User: The target is a Microbacteriaceae (S)-ureidoglycine aminohydrolase cupin domain-containing protein: MFPETFMADAASLTLSNTPVPAAQVVAGSPFTGSAVLGDWGGKELGVWQMTPGEMTDVEADELCVILSGSGMVHRQIGGETVQQPLVPGAVFALLDGEETLWVVTETVRKVYLA

The starting antibody Fv, numbered sequentially along its heavy (H:) and light (L:) chains: VH: DVQLQESGPSLVKPSQTLSLTCSVTGDTEDVQIMSWIRKFPGNRLEYMGFVFLRRLTLYNPSLKSRISITRDTSKNQYYLDLNSVTTEDTATYYCANNNLDYWGQGTLVTVSA VL: DIVLTQSPATLSVTPGNSVSLSCRASQSLDNYLHWYQQKSHESPRLLIKYASTLESGIPSRFSGSGSGTDFTLSINSVETEDFGMYFCQQAYISIKTFGGGTKLEIK

Folding the sequences together gives this model.
């Protein structure tokens, strides 16, 4: 059960965007933003977004719930390319050390537990 | 600054595998994405694909079944393998970082019987 | 596929004069287009990124303009060192494409 103080409307929370570092940009000029909402079971609960563009990243263990937007995450799992859709309602886990390519066509917003 | 240098054979026979190395010196930790690009006779440039860090790759669909781009982090080297080459693969091959602002000098590979 | 069409294929100019090079895209790129110079026996050199941003170390006589589908590279008062090939490159999607190039040569 969450603390009695309701944390946020994750869908509408204003996030401060920062440019994706140039070394990680594959296409476009994407930005990311995030806000920590609190802790749950020793893990950080937060909101994150990425604006249109393509970036590479190295992941940590993380549960993701997509709230809005459109895109795809290209993943290399077990030597195979796996494509994870970024659509509202998608729920998936990212794995520690996983290398990903995020391809966002409409700003993607997610709630995460990491 | 980052310096990139391609190396490998200048002549390859049809049906063989073309194998090239890109060696990286200088600020090697700034290189996370390494791309391969080739320039055909007649000045046409083709983006071949990239590798990110160790294993994440993306390849031009026109080459997908023939291309492999890999990295050896212990040597700061990146590799291009292109299988089953034909004379149409004759080109100057370049490595470059993701922003394509640092390029190697290029190496001409001729595919000929 | 994003096709980039460069024109003219060859442009002859007397040093000191100004020129403009065209790159047209088959779809809107917003401003995600870059320009490169390649002199004989050299590798490509990035000149302009994001349609209009001059890369560090590039002379101010180079400039870029345009957005969407039509882009222009301008060289004010061409110098002898500027002769060579010029390519546009889209950075709108991960698989890059290049224009066919414009050869800038002495008149």
């Amino acid at each position: 059960m969450f603390p009695e103080t309701f944390m946020a409307d994750a869908a509408s929370l204003t996030l401060s965007n920062t440019p994706v570092p140039a070394a990680q940009v594959v296409a476009g000029s994407p930005f990311t933003g995030s806000a920590v909402l609190g802790d749950w079971g020793g893990k950080e609960l937060g909101v994150w977004q990425m604006t249109p563009g393509e970036m590479t990243d190295v992941e940590a263990d993380e549960l993701c719930v997509i709230l809005s937007g459109s895109g795809m995450v290209h993943r290399q799992i077990g030597g195979e390319t796996v494509q994870q859709p970024l659509v509202p309602g998608a729920v998936f886990a990212l794995l520690d050390g996983e290398e990903t390519l995020w391809v966002v066509t409409e700003t993607v917003r997610k709630v995460y537990l990491a | 600054d980052v310096q990139l240098q391609e190396s490998g054979p200048s002549l390859v026979k049809p049906s063989q595998t073309l194998s090239l190395t890109c060696s990286v010196t200088g600020d090697t930790e700034d290189v996370q994405i390494m791309s391969w690009i080739r320039k055909f006779p007649g000045n046409r440039l083709e983006y071949m694909g990239f590798v990110f860090l160790r294993r994440l790759t993306l390849y031009n669909p026109s080459l997908k079944s023939r291309i492999s781009i890999t990295r050896d982090t212990s040597k700061n080297q990146y590799y291009l393998d292109l299988n089953s080459v034909t004379t149409e693969d004759t080109a100057t091959y370049y490595c470059a970082n993701n922003n394509l602002d640092y390029w190697g000098q290029g190496t001409l590979v001729t595919v000929s019987a | 596929d994003i096709v980039l069409t460069q024109s003219p294929a060859t442009l002859s100019v007397t040093p000191g004069n100004s020129v403009s090079l065209s790159c047209r895209a088959s779809q809107s790129l917003d401003n995600y287009l870059h320009w490169y110079q390649q002199k004989s026996h050299e590798s490509p050199r990035l000149l302009i990124k994001y349609a209009s941003t001059l890369e560090s170390g590039i002379p101010s006589r180079f400039s870029g303009s345009g957005s969407g589908t039509d882009f222009t590279l301008s060289i004010n008062s061409v110098e002898t060192e500027d002769f060579g090939m010029y390519f546009c490159q889209q950075a709108y999607i991960s698989i890059k494409t290049f224009g066919g190039g414009t050869k800038l040569e002495i008149k």

Expert: Every structure and binding effect here comes from prediction rather than laboratory testing.

User: Does H:p.Asn99Gln + L:p.Tyr32Asn bring about stronger binding than the starting design?

Expert: Yes, stronger binding is predicted, making this the template. In CDR-H3, the longer H:Gln99 rests against target Ala22, which asparagine only grazed, and neighbouring H:Asn98 gains hydrogen bonds to the target's Ala22 and Ala23 backbone. In CDR-L1, L:Asn32 keeps tyrosine's contact with target Gly28 but not Ser29. Neither substitution can be credited alone.

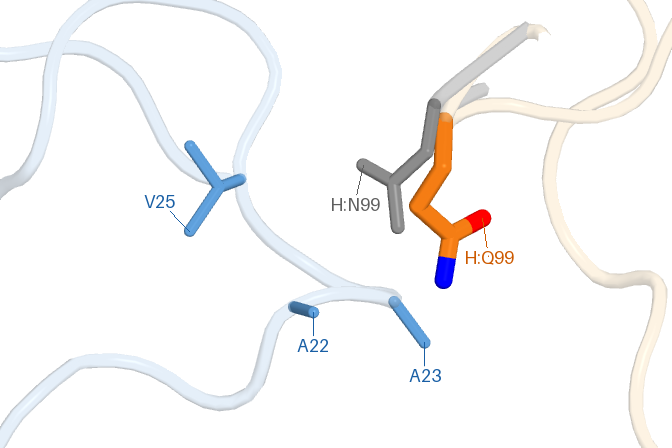
H:p.Asn99Gln near target Ala22, Ala23 and Val25, with the old side chain gray, the new orange and target residues blue. Only one of the repeated predictions is pictured each time, with dashes for its possible hydrogen bonds; the description keeps to bonds found in a majority of the models.

User: Predict the consequence of H:p.Phe52Leu + H:p.Leu58Tyr + L:p.Asn31Tyr + L:p.Ser94Asp for target engagement.

Expert: Probably much weaker engagement. In CDR-H2, H:Phe52 covers target Thr56, Asp57, Val58 and Glu99, whereas leucine misses the middle two. L:Asp94 trades a side-chain hydrogen bond to target Glu54 for likely charge repulsion. H:Tyr58 meets target Leu101, while L:Tyr31 finds no lasting partner.

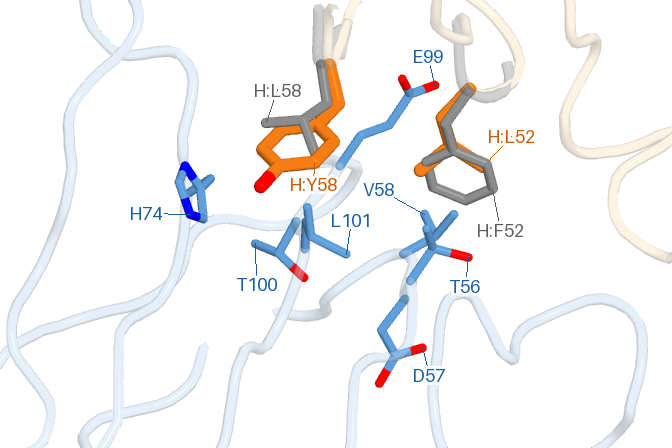
H:p.Phe52Leu + H:p.Leu58Tyr near target Thr56, Val58 and Leu101.

User: Is H:p.Arg54Thr a gain or a loss for binding?

Expert: Seemingly neither; the prediction is a wash. This CDR-H2 residue gives up its salt bridge to target Glu99, but threonine hydrogen-bonds there instead, and the backbone bond survives.

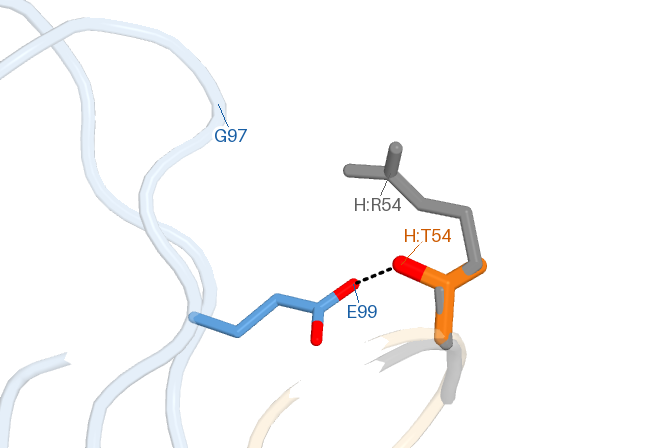
H:p.Arg54Thr beside target Gly97 and Glu99.

User: Does H:p.Arg55Asn + H:p.Leu56Arg improve complementarity at the interface?

Expert: No, predicted binding worsens sharply. Both template residues bond to target Glu99 through their backbones, and H:Leu56 also nestles against target Thr100 and Leu101. A charged arginine may suit that partly nonpolar patch poorly, but the variant cannot be placed reliably, leaving the cause uncertain.

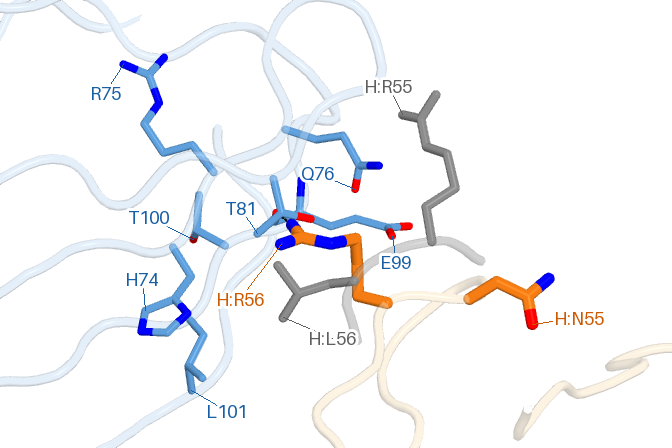
H:p.Arg55Asn + H:p.Leu56Arg near target Gln76, Glu99 and Leu101.

User: Does H:p.Asn98Trp make this a weaker binder?

Expert: Yes, a far weaker one in the prediction. H:Asn98 hydrogen-bonds to the backbone of target Ala22, Ala23 and Val25, while tryptophan holds no stable contact. Its bulky ring presumably cannot fit where the small amide does.

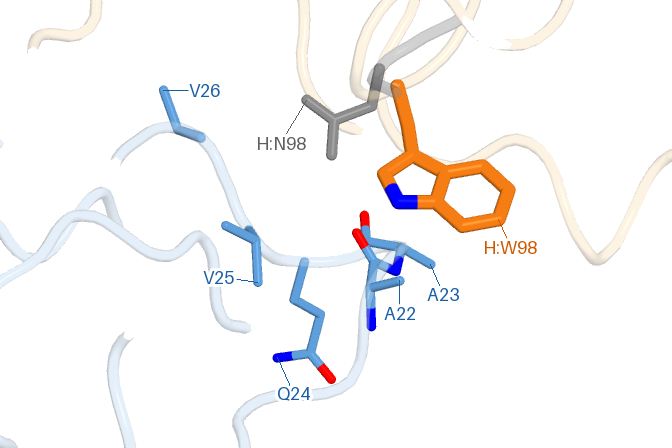
H:p.Asn98Trp beside target Ala22 through Val26.

User: Does H:p.Arg54Asp bring about stronger binding than the template?

Expert: No; modelled binding matches the template. Aspartate puts a like charge near target Glu99, yet keeps the backbone bond. H:Arg55 takes over the salt bridge and bonds to the target's Gly97 backbone, which may compensate.

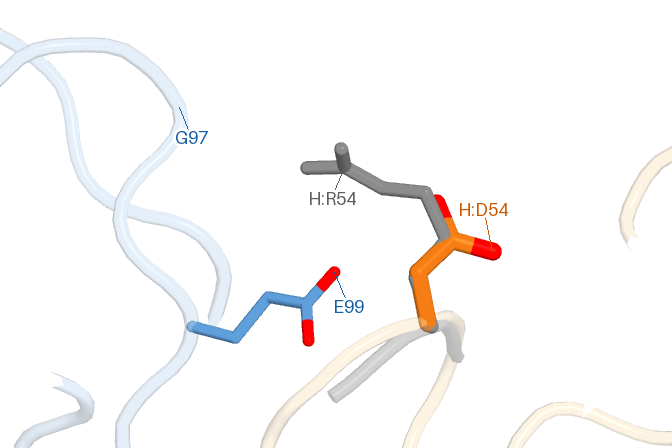
H:p.Arg54Asp beside target Gly97 and Glu99.

User: What should H:p.Phe52Lys do to target engagement?

Expert: Probably weaken it greatly. Lysine hydrogen-bonds to target Thr56 and the Asp57 backbone but abandons Val58. H:Phe50 also leaves target Val26, and H:Arg54 loses its salt bridge. New polar bonds apparently cannot replace a broad aromatic face.

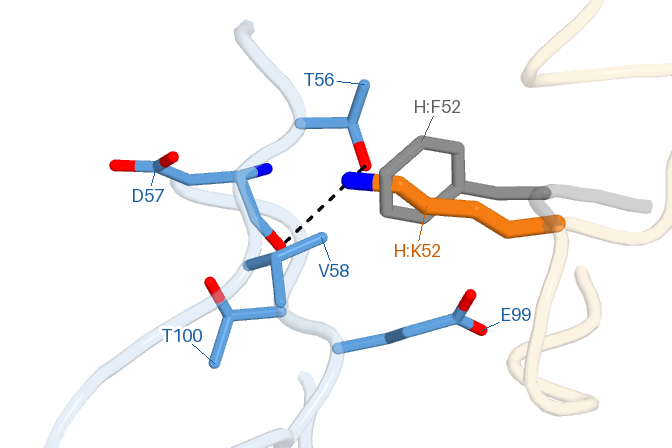
H:p.Phe52Lys near target Thr56, Asp57, Val58 and Glu99.

User: Is H:p.Ile33Phe a gain or a loss?

Expert: Seemingly a large loss in predicted binding. In CDR-H1, isoleucine leans on target Thr56, and phenylalanine touches both Thr56 and Val26. The contacts do not explain the drop, though crowding is possible.

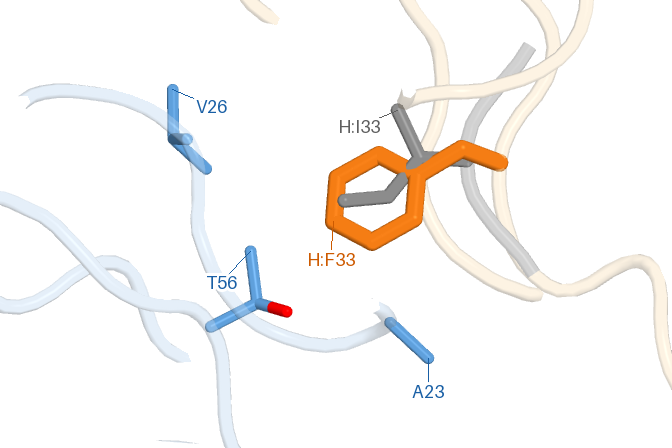
H:p.Ile33Phe near target Ala23, Val26 and Thr56.

User: Does H:p.Phe50Val + L:p.Asn31Tyr improve complementarity?

Expert: No, computed binding worsens. In CDR-H2, H:Val50 loses phenylalanine's hold on target Val26. H:Phe52 shifts toward target Val26 and Leu101, perhaps filling the gap, and leaves Asp57 and Val58. L:Tyr31 loses asparagine's faint touch on target Ser29.

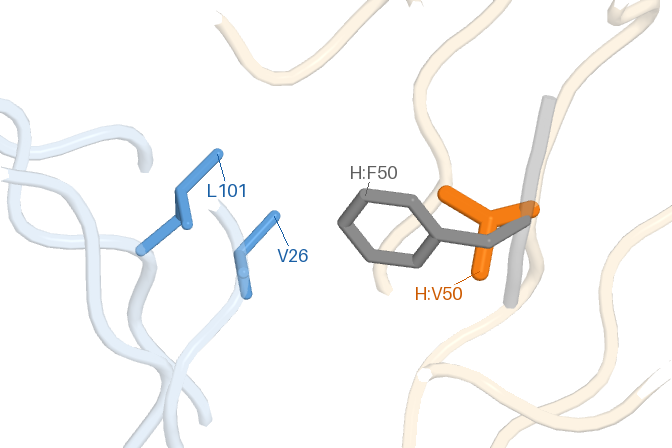
H:p.Phe50Val near target Val26 and Leu101.

User: Does H:p.Arg54Lys + L:p.Asn32Leu weaken the binder?

Expert: Yes, it is predicted to be weaker. H:Lys54 keeps only the backbone bond to target Glu99. L:Leu32 still meets target Gly28, but L:Tyr50 loses its hydrogen bond there. Since H:54 tolerates threonine and aspartate, the leucine is the likelier cause, although it is not isolated.

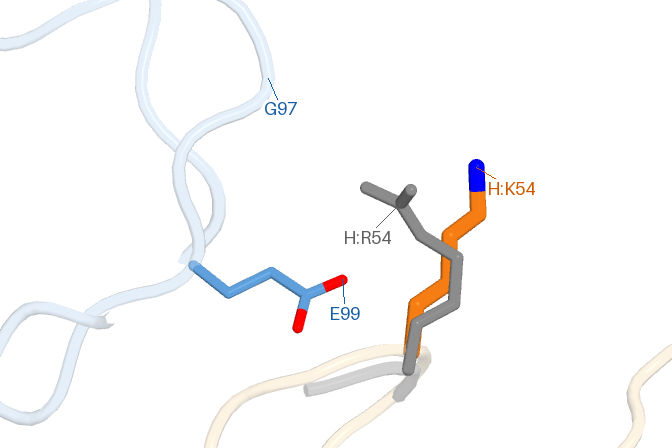
H:p.Arg54Lys beside target Gly97 and Glu99.

User: Does H:p.Phe50Leu bind more strongly than the template?

Expert: No, predicted binding weakens. Leucine only brushes target Val26, where phenylalanine sits snugly. Being hydrophobic seems insufficient without the ring's reach.

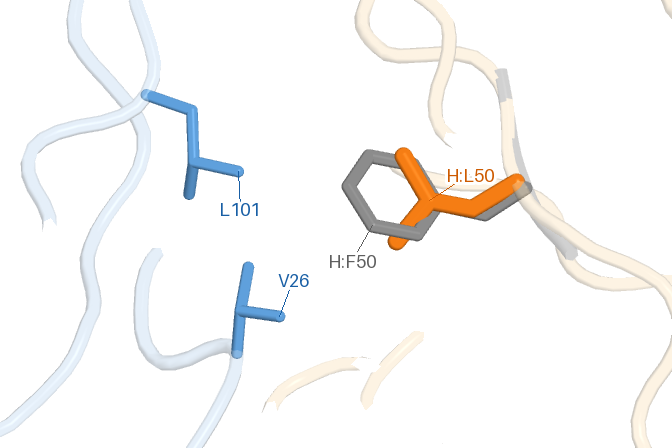
H:p.Phe50Leu near target Val26 and Leu101.

User: Predict the consequence of H:p.Phe50Leu + H:p.Arg54Phe + H:p.Arg55Lys + L:p.Tyr50His.

Expert: Probably much weaker engagement. H:Leu50 again only skims target Val26. H:Phe54 loses the salt bridge to target Glu99, though both it and H:Lys55 keep their backbone bonds, and the lysine touches target Gln76. In CDR-L2, L:His50 bonds to target Ser29 instead of Gly28. The loss exceeds that from H:Leu50 alone, suggesting the other substitutions add a cost.

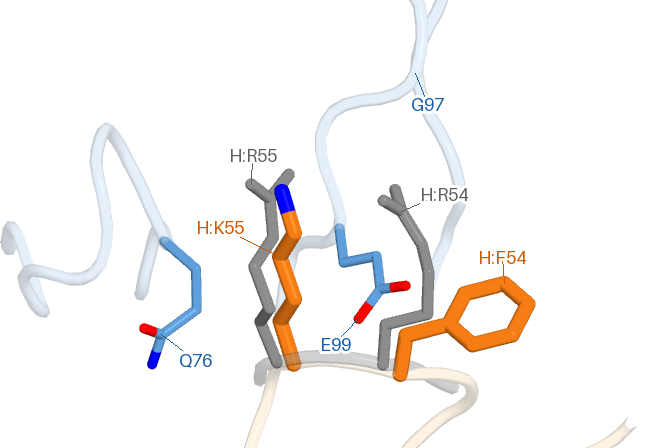
H:p.Arg54Phe + H:p.Arg55Lys near target Gln76, Gly97 and Glu99.

User: Is H:p.Arg55Ser + H:p.Leu56His + L:p.Tyr50Leu + L:p.Ile93Leu a gain or a loss?

Expert: Seemingly neither, by prediction. H:Ser55 bonds to target Gln76 and Glu99, while H:His56 gains target His74 and Arg75 but leaves Leu101. L:Leu50 cannot make tyrosine's bond to target Gly28, L:Leu93 stays peripheral, and L:Ser94 releases target Glu54. Gains and losses may cancel.

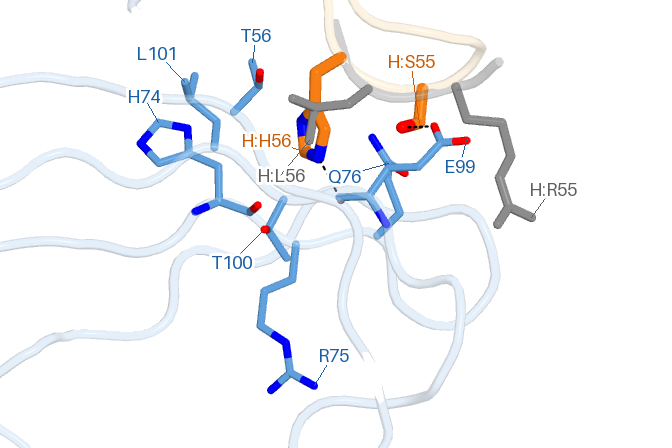
H:p.Arg55Ser + H:p.Leu56His near target His74, Gln76 and Glu99.

User: Does L:p.Ser94Gly improve complementarity?

Expert: Yes, predicted binding improves, and this becomes the template. Glycine in CDR-L3 drops serine's side-chain bond to target Glu54 but keeps the backbone one. H:Phe50 gains target Thr56, H:Leu58 gains target Leu101, and L:Asn32 replaces L:Tyr50 in bonding to target Gly28. A more flexible loop may let the interface settle.

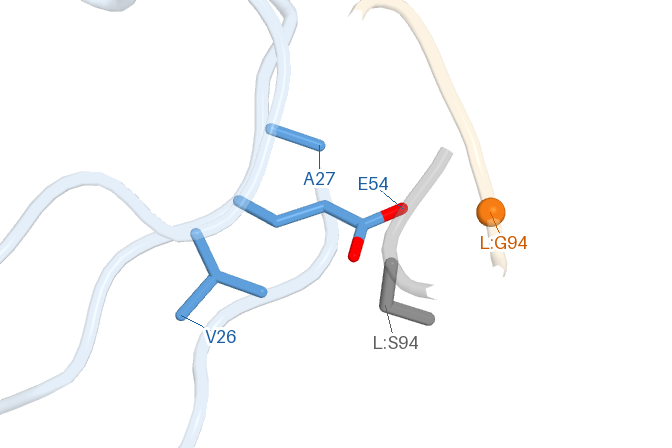
L:p.Ser94Gly near target Val26, Ala27 and Glu54.

User: Does H:p.Leu56Met + L:p.Ile93Val make this a weaker binder?

Expert: Not weaker, just equivalent in the prediction. H:Met56 preserves leucine's contacts and extends to target His74, Arg75 and Gln76, with no evident benefit. L:Val93, like isoleucine, only grazes target Ala27 and Glu54.

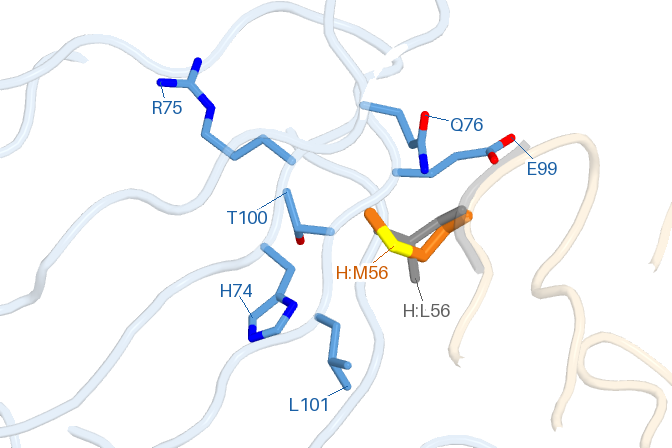
H:p.Leu56Met near target His74, Gln76, Glu99 and Leu101.

User: Does H:p.Asp101Glu + L:p.Tyr92Lys + L:p.Gly94Ser + L:p.Lys96Leu bring about stronger binding?

Expert: Yes, stronger binding is predicted, so this is the new template. L:Ser94 regains its side-chain bond to target Glu54, while L:Lys92 and L:Leu96 lose backbone-directed bonds to target Gly28 and Val26, respectively. H:Glu101, like aspartate, makes no lasting contact. H:Gln99 takes over from H:Asn98 in bonding to target Ala22, and H:Gln32 and H:Asn98 settle against target Ala23. These shifts do not clearly explain the gain, and serine's return cannot be credited separately.

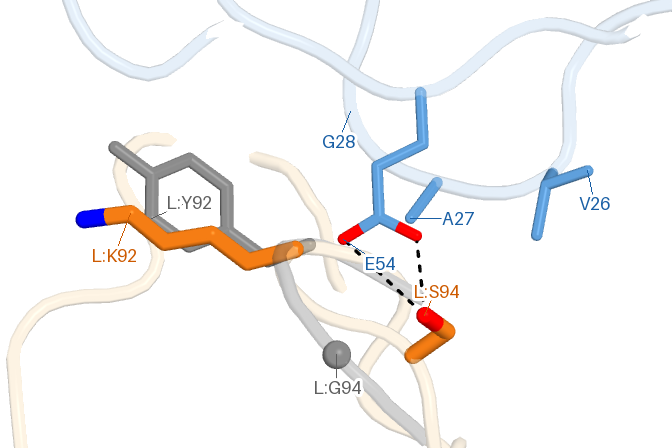
L:p.Tyr92Lys + L:p.Gly94Ser near target Val26, Gly28 and Glu54.

User: Predict the consequence of L:p.Tyr50Leu for engagement.

Expert: Probably no change, so the template stays. L:Tyr50 again bonds to the target's Gly28 backbone in this template, whereas leucine merely brushes target Ser29. That bond appears dispensable.

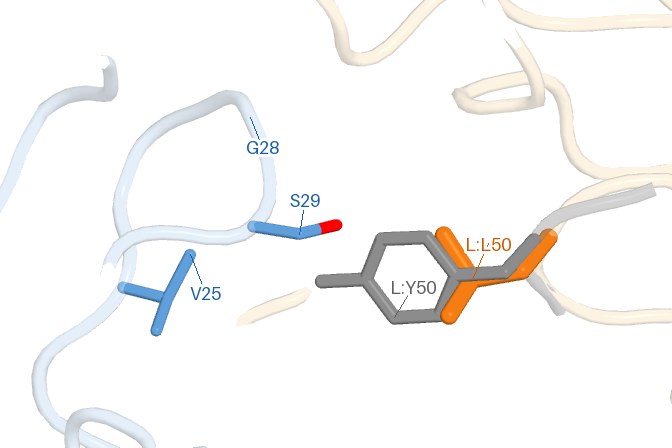
L:p.Tyr50Leu near target Val25, Gly28 and Ser29.

User: Which design is best overall, and what does this target want?

Expert: The best carries H:p.Asn99Gln + H:p.Asp101Glu + L:p.Tyr32Asn + L:p.Tyr92Lys + L:p.Lys96Leu. It is predicted to bind far better than the start, with a confidently modelled interface.

Its sequence: VH: DVQLQESGPSLVKPSQTLSLTCSVTGDTEDVQIMSWIRKFPGNRLEYMGFVFLRRLTLYNPSLKSRISITRDTSKNQYYLDLNSVTTEDTATYYCANNQLEYWGQGTLVTVSA VL: DIVLTQSPATLSVTPGNSVSLSCRASQSLDNNLHWYQQKSHESPRLLIKYASTLESGIPSRFSGSGSGTDFTLSINSVETEDFGMYFCQQAKISILTFGGGTKLEIK

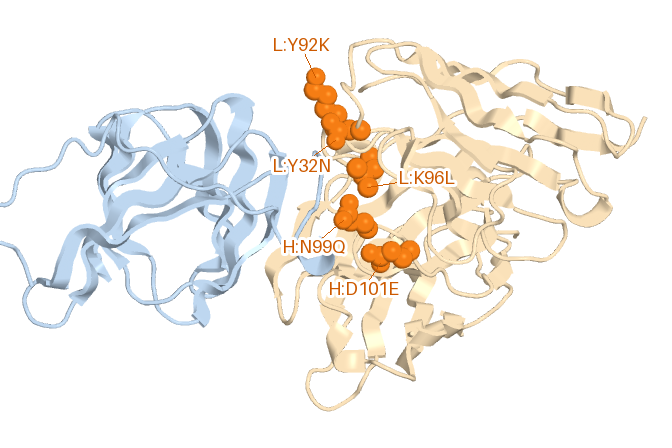
The final complex, with the target pale blue, the binder pale orange and side chains differing from the start as orange spheres.

The predictions favor phenylalanines at H:50 and H:52, covering target Val26 and Thr56 through Val58, with the compact H:Ile33 also against Thr56. They favor amides at H:98 and H:99 by the target's Ala22–Ala23 helix, and L:Asn32 by target Gly28.

H:54 through H:56 hold target Glu99 through backbone bonds. The side chain at H:54 can vary, even in charge, while H:56 accepts leucine, methionine or histidine in the combinations tried. Serine or glycine suits L:94 beside target Glu54, and L:50 needs no hydroxyl.

The predictions disfavor smaller side chains at H:50, lysine at H:52, and bulky rings at H:33 or H:98. Leucine at H:52 or L:32, arginine at H:56 and aspartate at L:94 are also suspect, though each appears only alongside other substitutions.